Mutating a minibinder against a Burkholderia GtrA/DPMS protein

The target was a GtrA/DPMS transmembrane domain-containing protein from Burkholderia.

Target sequence: MAMISLLYGERTRLVRFGVSGLGSTAIHTLVAAALFAQFDATLVTANALAFLCATAFSYLANTLWSFSSTVRTRNAVRFLAVTLAGFVETMLLARAAEALDLSRGMSIVAIALLVPPTTFVLHRLWTYR

Starting binder: DPGSEIARRLLELAKRTKDPLEKIFIVAVAVITAVQSGDPELALEALAKLGEAVEEFEEEEEQ

Predicted structure:
């Protein structure tokens, strides 16, 4: 209820948040591939470092563009925590969808409708307060 | 599961880490690893530990 009302009042921020997410995905992929190819990094290490690089980009893009806030270490730490909570939420939703025998398409839609609004609200109410 | 073992070892390392920023980094990697391994209980445990580390960092900043 309150989450839905917040989202309707903040369309521009939500759109900027989504675009920043696409950029973060691209950075994750590039960094992981480079670590894999050039440094013989393990799959786990490459993905963890790539995630952290993508998160740093995402924090800067969302801080300066999506939420028009300032770059501070405290906000960066909160941003990381919310991002990881969203990552966990995505995994839990995927497992729930599998347990309910939802089609792949239904699972993707459910995750896309639930995870971004959750993380957006947490960023709006906590990360950048 | 090798991914779950790595995540658990990272959480043990975090217990020995005193600097809150270093702890946050270690636990963040543990969360990522646990999610990638598909272990929801471990992922939730790691996320809880991340929240604790963030609180420690914020308390230090207020001093």
């Amino acid at each position: 209820m309150a989450m839905i009302s917040l989202l309707y009042g903040e369309r521009t921020r939500l759109v900027r948040f989504g675009v920043s997410g696409l950029g973060s995905t691209a950075i994750h992929t590039l960094v992981a591939a480079a670590l894999f190819a050039q440094f013989d990094a393990t799959l786990v290490t490459a993905n963890a470092l790539a995630f952290l690089c993508a998160t740093a980009f995402s924090y800067l893009a969302n801080t300066l563009w999506s939420f028009s806030s300032t770059v501070r270490t405290r906000n960066a730490v909160r941003f990381l925590a919310v991002t990881l909570a969203g990552f966990v939420e995505t995994m839990l939703l995927a497992r729930a969808a599998e347990a309910l025998d939802l089609s792949r398409g239904m699972s993707i839609v459910a995750i896309a409708l639930l995870v971004p609004p959750t993380t957006f609200v947490l960023h709006r109410l906590w990360t950048y307060r | 599961d090798p991914g779950s073992e790595i995540a658990r070892r990272l959480l043990e390392l975090a217990k020995r880490t005193k600097d809150p920023l270093e702890k946050i980094f270690i636990v963040a990697v543990a969360v990522i690893t646990a999610v990638q391994s598909g272990d929801p209980e471990l992922a939730l445990e790691a996320l809880a530990k991340l929240g604790e580390a963030v609180e420690e960092f914020e308390e230090e900043e207020e001093q």

All structures were predicted, and the effect of each change on binding was assessed by computation rather than experiment.

The first step applied A28S+V35Y+G51L+E62D to helices 2 and 3 of the starting binder, which had no reliable placement on the target. The variant ranked better and became the baseline. Y35 lay against target F87 and M91, D62 formed a salt bridge with target R74, and S28 and L51 made only glancing contacts. An aromatic ring on a hydrophobic patch and a charge pair could both help anchor the binder, although no single mutation could be credited.

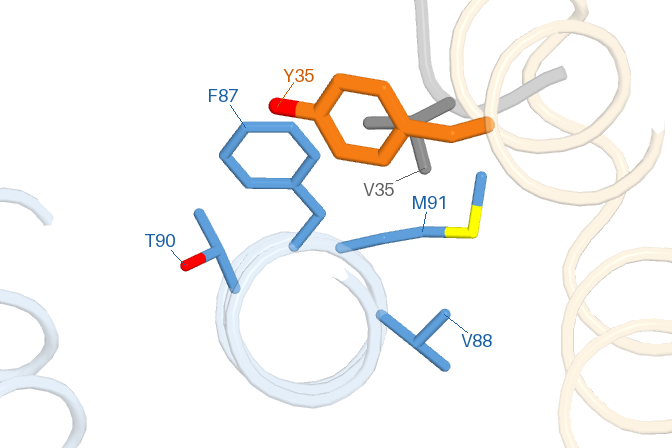
V35Y beside target F87, V88, T90 and M91, with the old side chain gray, the new one orange and target residues blue. These views use one predicted model apiece and draw its polar contacts as dashes; a bond that most other predictions lack is treated as absent in the text.

The second step was V31L+I32M+E61R+D62Q. Binder V31 and I32 had rested on target L84, I32 also on F51, while E61 grazed target R74 and D62 paired with it. The modelled interaction got weaker, and the binder could no longer be placed with confidence. Trading two acids near an arginine for a positive and a neutral side chain was a plausible cause.

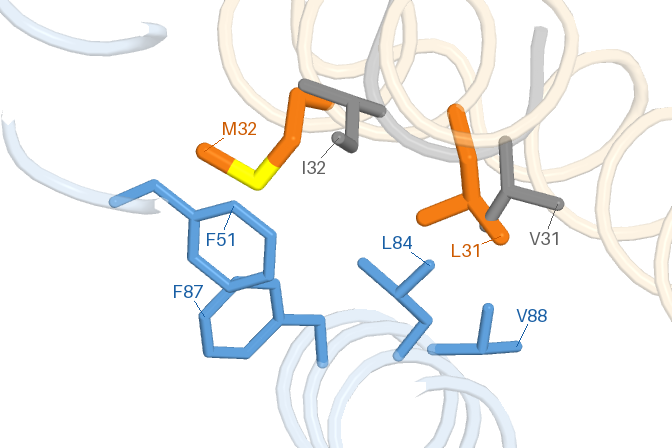
I32M and V31L near target F51, L84, F87 and V88.

In V31K+P40R+A43S+E61N, the replaced residues had touched target L84 (V31), M91 (P40 and A43), R95 (P40) and, lightly, R74 (E61). This combination ranked far worse and left the binding mode uncertain. It may have suffered from placing lysine against a hydrophobic surface and arginine beside another arginine.

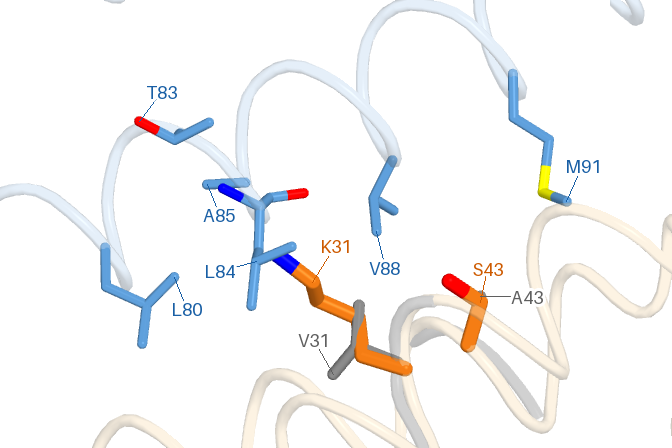
V31K and A43S, overlaid on the baseline pose, near target L84, V88 and M91.

Next came L21N+V31I+V54I+E61M. Binder L21 had brushed target T73 and V77, and V54 had leaned on target W126, with V31 and E61 positioned as before. The variant was predicted to bind more weakly, with no dependable complex. Even an added methyl group can crowd a close fit, but the two isoleucines could not be separated from the loss of a leucine and an acid.

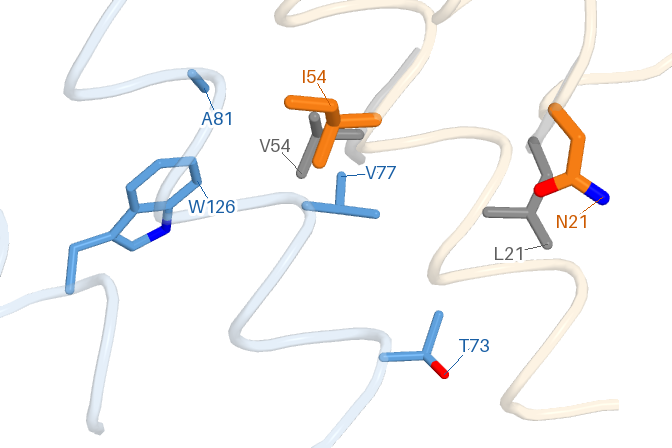
V54I and L21N with target T73, V77, A81 and W126.

Step five, S28L+I32F+A34T+P40A, altered residues facing target L80 and L84 (S28), F51 and L84 (I32), M91 (A34 and P40) and R95 (P40). It was predicted to be severely damaging, and no convincing arrangement emerged. Enlarging two side chains a helical turn apart perhaps held helix 2 away from the target.

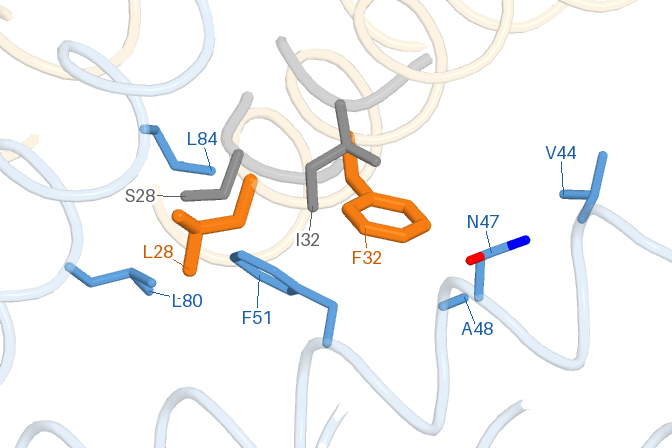
I32F and S28L near target F51, L80 and L84.

G38L+L44F+F57R+E58T followed. The backbone of G38, in the loop before helix 3, had hydrogen-bonded to target R95. L44 had covered target V88 and L92, F57 had covered T73 and V77, and E58 had formed salt bridges with R74 and R78. The modelled interaction became much weaker and its geometry unclear. Threonine cannot sustain those salt bridges, and the loop may have needed the backbone freedom of glycine.

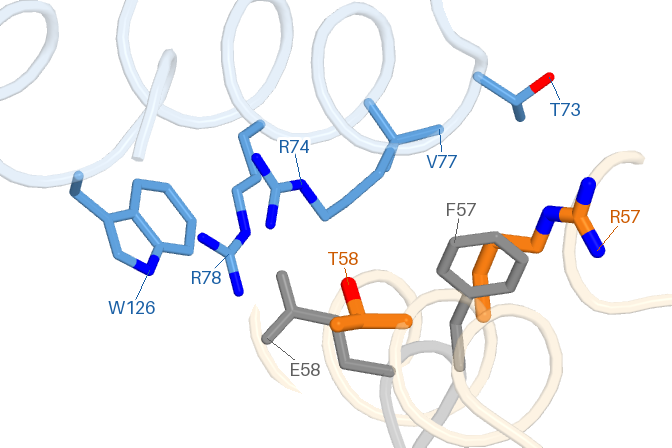
E58T and F57R near target T73, R74, V77 and R78.

The seventh step, D1S+P20K+L44I+F57M, changed two residues without lasting target contacts, along with L44 (on target V88 and L92) and F57 (on target T73 and V77). It was predicted to be advantageous and was adopted as the baseline. I44 retained L92, M57 retained both partners, and binder L47 gained contact with target L84. Keeping hydrophobic character in a different shape may have let helix 3 settle more comfortably, though the other two mutations could also have contributed.

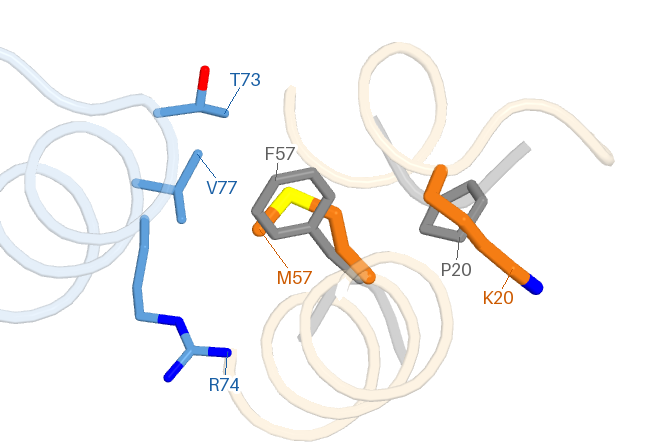
F57M and P20K with target T73, R74 and V77.

P40E+L51M+V54I+E58K lay wholly in helix 3. P40 had met target R95, L51 had skimmed target A81 and W126, V54 had rested on W126, and E58 had engaged R74 and R78. The design ranked far worse and lacked a trustworthy placement. Reversing the charge at position 58 probably turned attraction to the arginines into repulsion, which any pairing of E40 with R95 failed to offset.

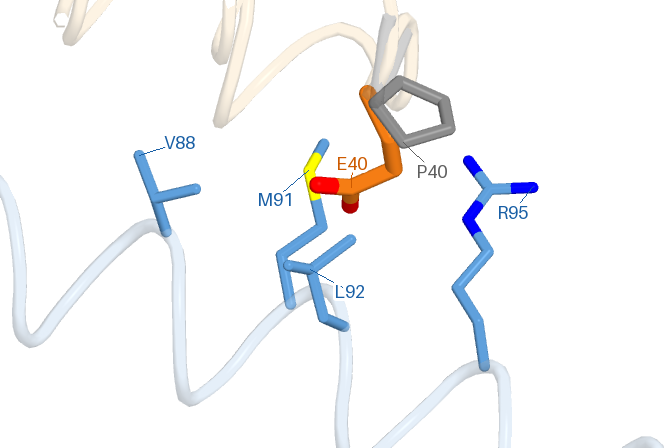
P40E, overlaid on the baseline pose, beside target M91, L92 and R95.

Step nine combined L21F+P40M+A43M+L51F. Apart from P40 against target R95, these residues had made only light contacts: L21 with target T73 and V77, A43 with V88 and M91, and L51 with A81 and W126. Predicted binding was much weaker, and the model found no clear complex. Light contact, it seemed, did not guarantee room for larger side chains.

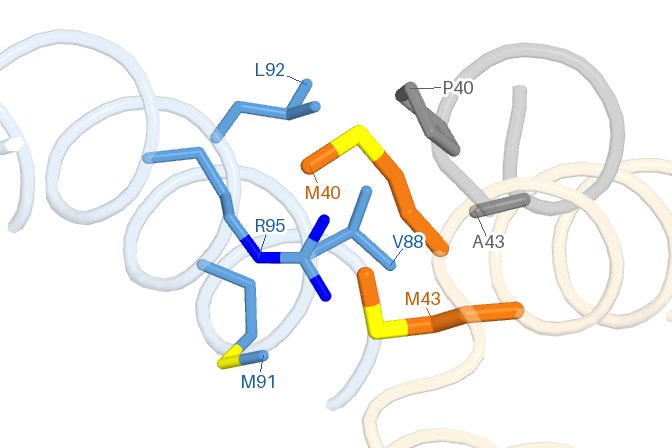
P40M and A43M near target V88, M91, L92 and R95.

The single mutation I24V shortened a helix 2 residue that sat against target V77. The result ranked worse. Valine still reached V77, so the cost may have come from covering less of this hydrophobic surface.

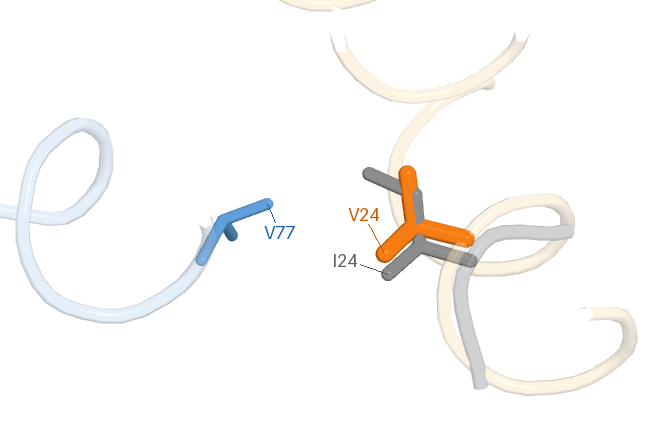
I24V beside target V77.

E22R reversed a charge in helix 2, at a position with no persistent target contact. This variant ranked far better and became the baseline. R22 made no lasting contact either, and binder L47 lost its contact with target L84, so the interface did not explain the gain. An effect on the acid-rich binder's own fold or charge balance was possible.

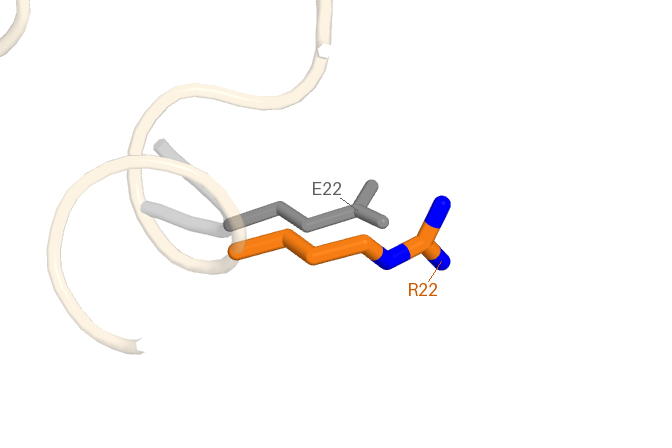
E22R, with no target residue near enough to be drawn.

The twelfth step was P2E+Y35V+M57F+D62E, which restored three starting residues. P2 had no steady partner, Y35 had lain on target F87 and M91, M57 on T73 and V77, and D62 had paired with R74. The modelled interaction weakened. V35 and F57 kept those partners, V35 added target V88, and binder S28 and I32 gained contacts, but E62 formed no salt bridge. The extra contacts apparently did not make up for losing the charge pair, the aromatic ring at 35 or the methionine.

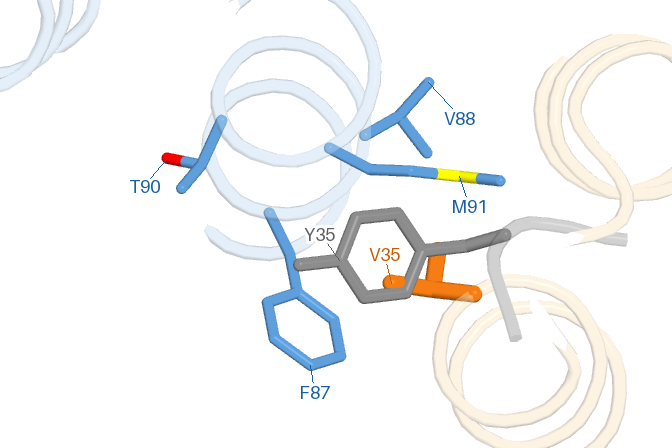
Y35V with target F87, V88, T90 and M91.

Y35W+I44W+V54T+E58W replaced residues touching target F87 and M91 (Y35), L92 (I44), V77 and W126 (V54), and R74 and R78 (E58). The set was predicted to be highly damaging, leaving the binder's position unresolved. Three tryptophans may have overfilled the interface, while the acid at 58 and some hydrophobic character at 54 were also lost.

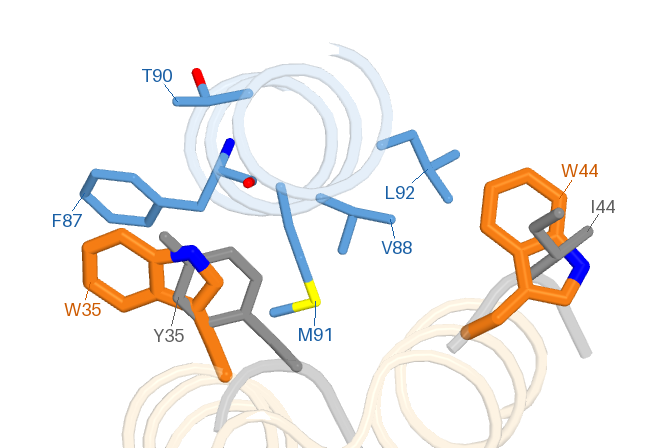
Y35W and I44W near target F87, V88, M91 and L92.

Step fourteen, F25L+V29A+T33I+S37A, involved four helix 2 residues, none in regular contact with the target. The variant was predicted to bind more tightly and was carried forward as the baseline. Of the new residues, only L25 reached the target, grazing L80. The contacts offered little explanation, but alanine and leucine favor helices and may have steadied the fold.

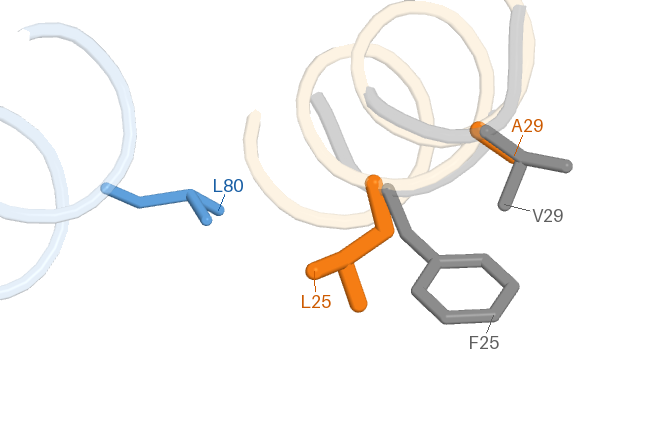
F25L and V29A with target L80.

I24Y placed an aromatic ring where isoleucine had rested on target V77. It ranked worse. Y24 touched target V77 and L80 and hydrogen-bonded to the V77 backbone, yet binder E58 lost its close contact with target R74 and D62 lost its salt bridge. The ring may have shifted the binder at the expense of these contacts. Together with I24V, this suggested that isoleucine was about the size the site could use.

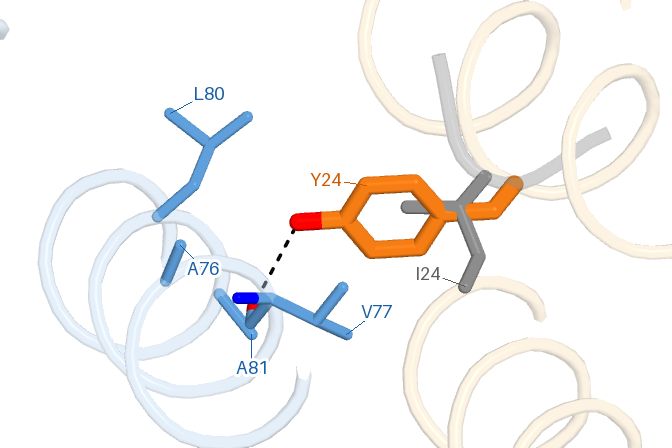
I24Y beside target A76, V77, L80 and A81.

In S28Y+G38H+D39W+V54R, S28 had adjoined target L80, the loop residues G38 and D39 had met target R95 (D39 only faintly, along with M91), and V54 had lain against V77 and W126. The variant was predicted to bind far more weakly and could not be positioned reliably. Bulk at 28, an altered loop and a charge in a hydrophobic contact were all possible causes.

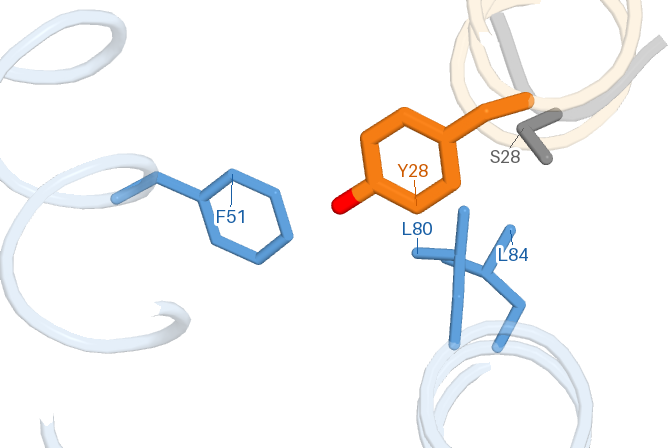
S28Y, overlaid on the baseline pose, near target F51, L80 and L84.

Y35P changed only the tyrosine lying on target F87 and M91. The modelled interaction got much weaker. Proline kept both partners, and binder Q36 and L51 gained contacts, but P40 lost target M91 and I44 lost target L92. Lacking a backbone NH, proline probably distorted the end of helix 2 and moved the start of helix 3, besides offering less surface than tyrosine.

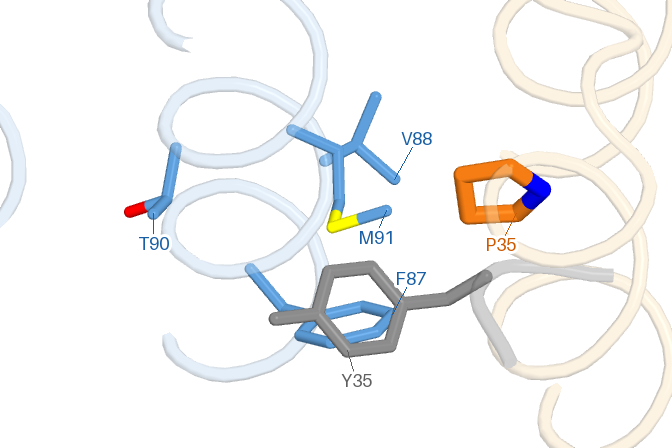
Y35P with target F87, V88, T90 and M91.

The best design overall was the baseline from step fourteen, which carried the mutations of steps one, seven, eleven and fourteen. It ranked far better than the start and had a confidently predicted interface.

Final binder: SPGSEIARRLLELAKRTKDKLRKILIVSAAVIIAYQAGDPELAIEALAKLLEAVEEMEEEEDQ

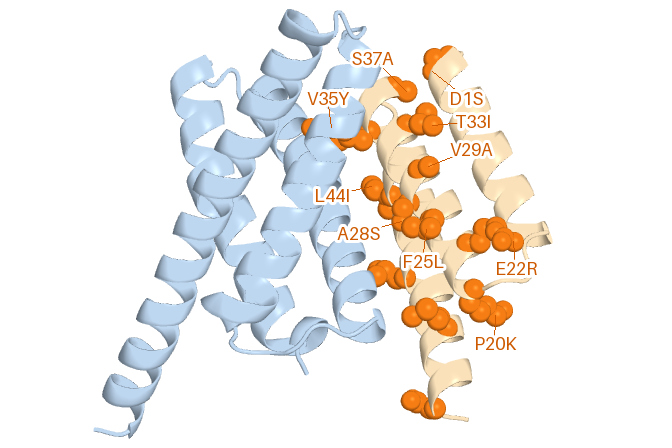
The final complex, with the target pale blue, the binder pale orange and side chains differing from the start as orange spheres.

The predictions favored a hydrophobic face of moderately sized side chains across two binder helices. On helix 2, I24 met target V77, the small S28 met L80, V31 and I32 met L84, I32 also reached F51, and the aromatic Y35 covered F87 and M91. On helix 3, P40 met target M91 and R95, I44 met L92, L47 met A85 and V88, L50 met A81 and L84, and V54 and M57 met V77, with V54 also on W126. Target arginines flanked this surface, with R95 bonding to the binder's G38 backbone and R74 and R78 pairing with the acids E58, E61 and D62.

Single mutations supported isoleucine at 24, tyrosine over proline at 35, and arginine at 22, outside the interface. The remaining preferences rested on grouped mutations and were less certain. They argued against adding bulk or charge to the hydrophobic face, replacing G38 or P40, and removing or reversing the acids opposite target R74 and R78.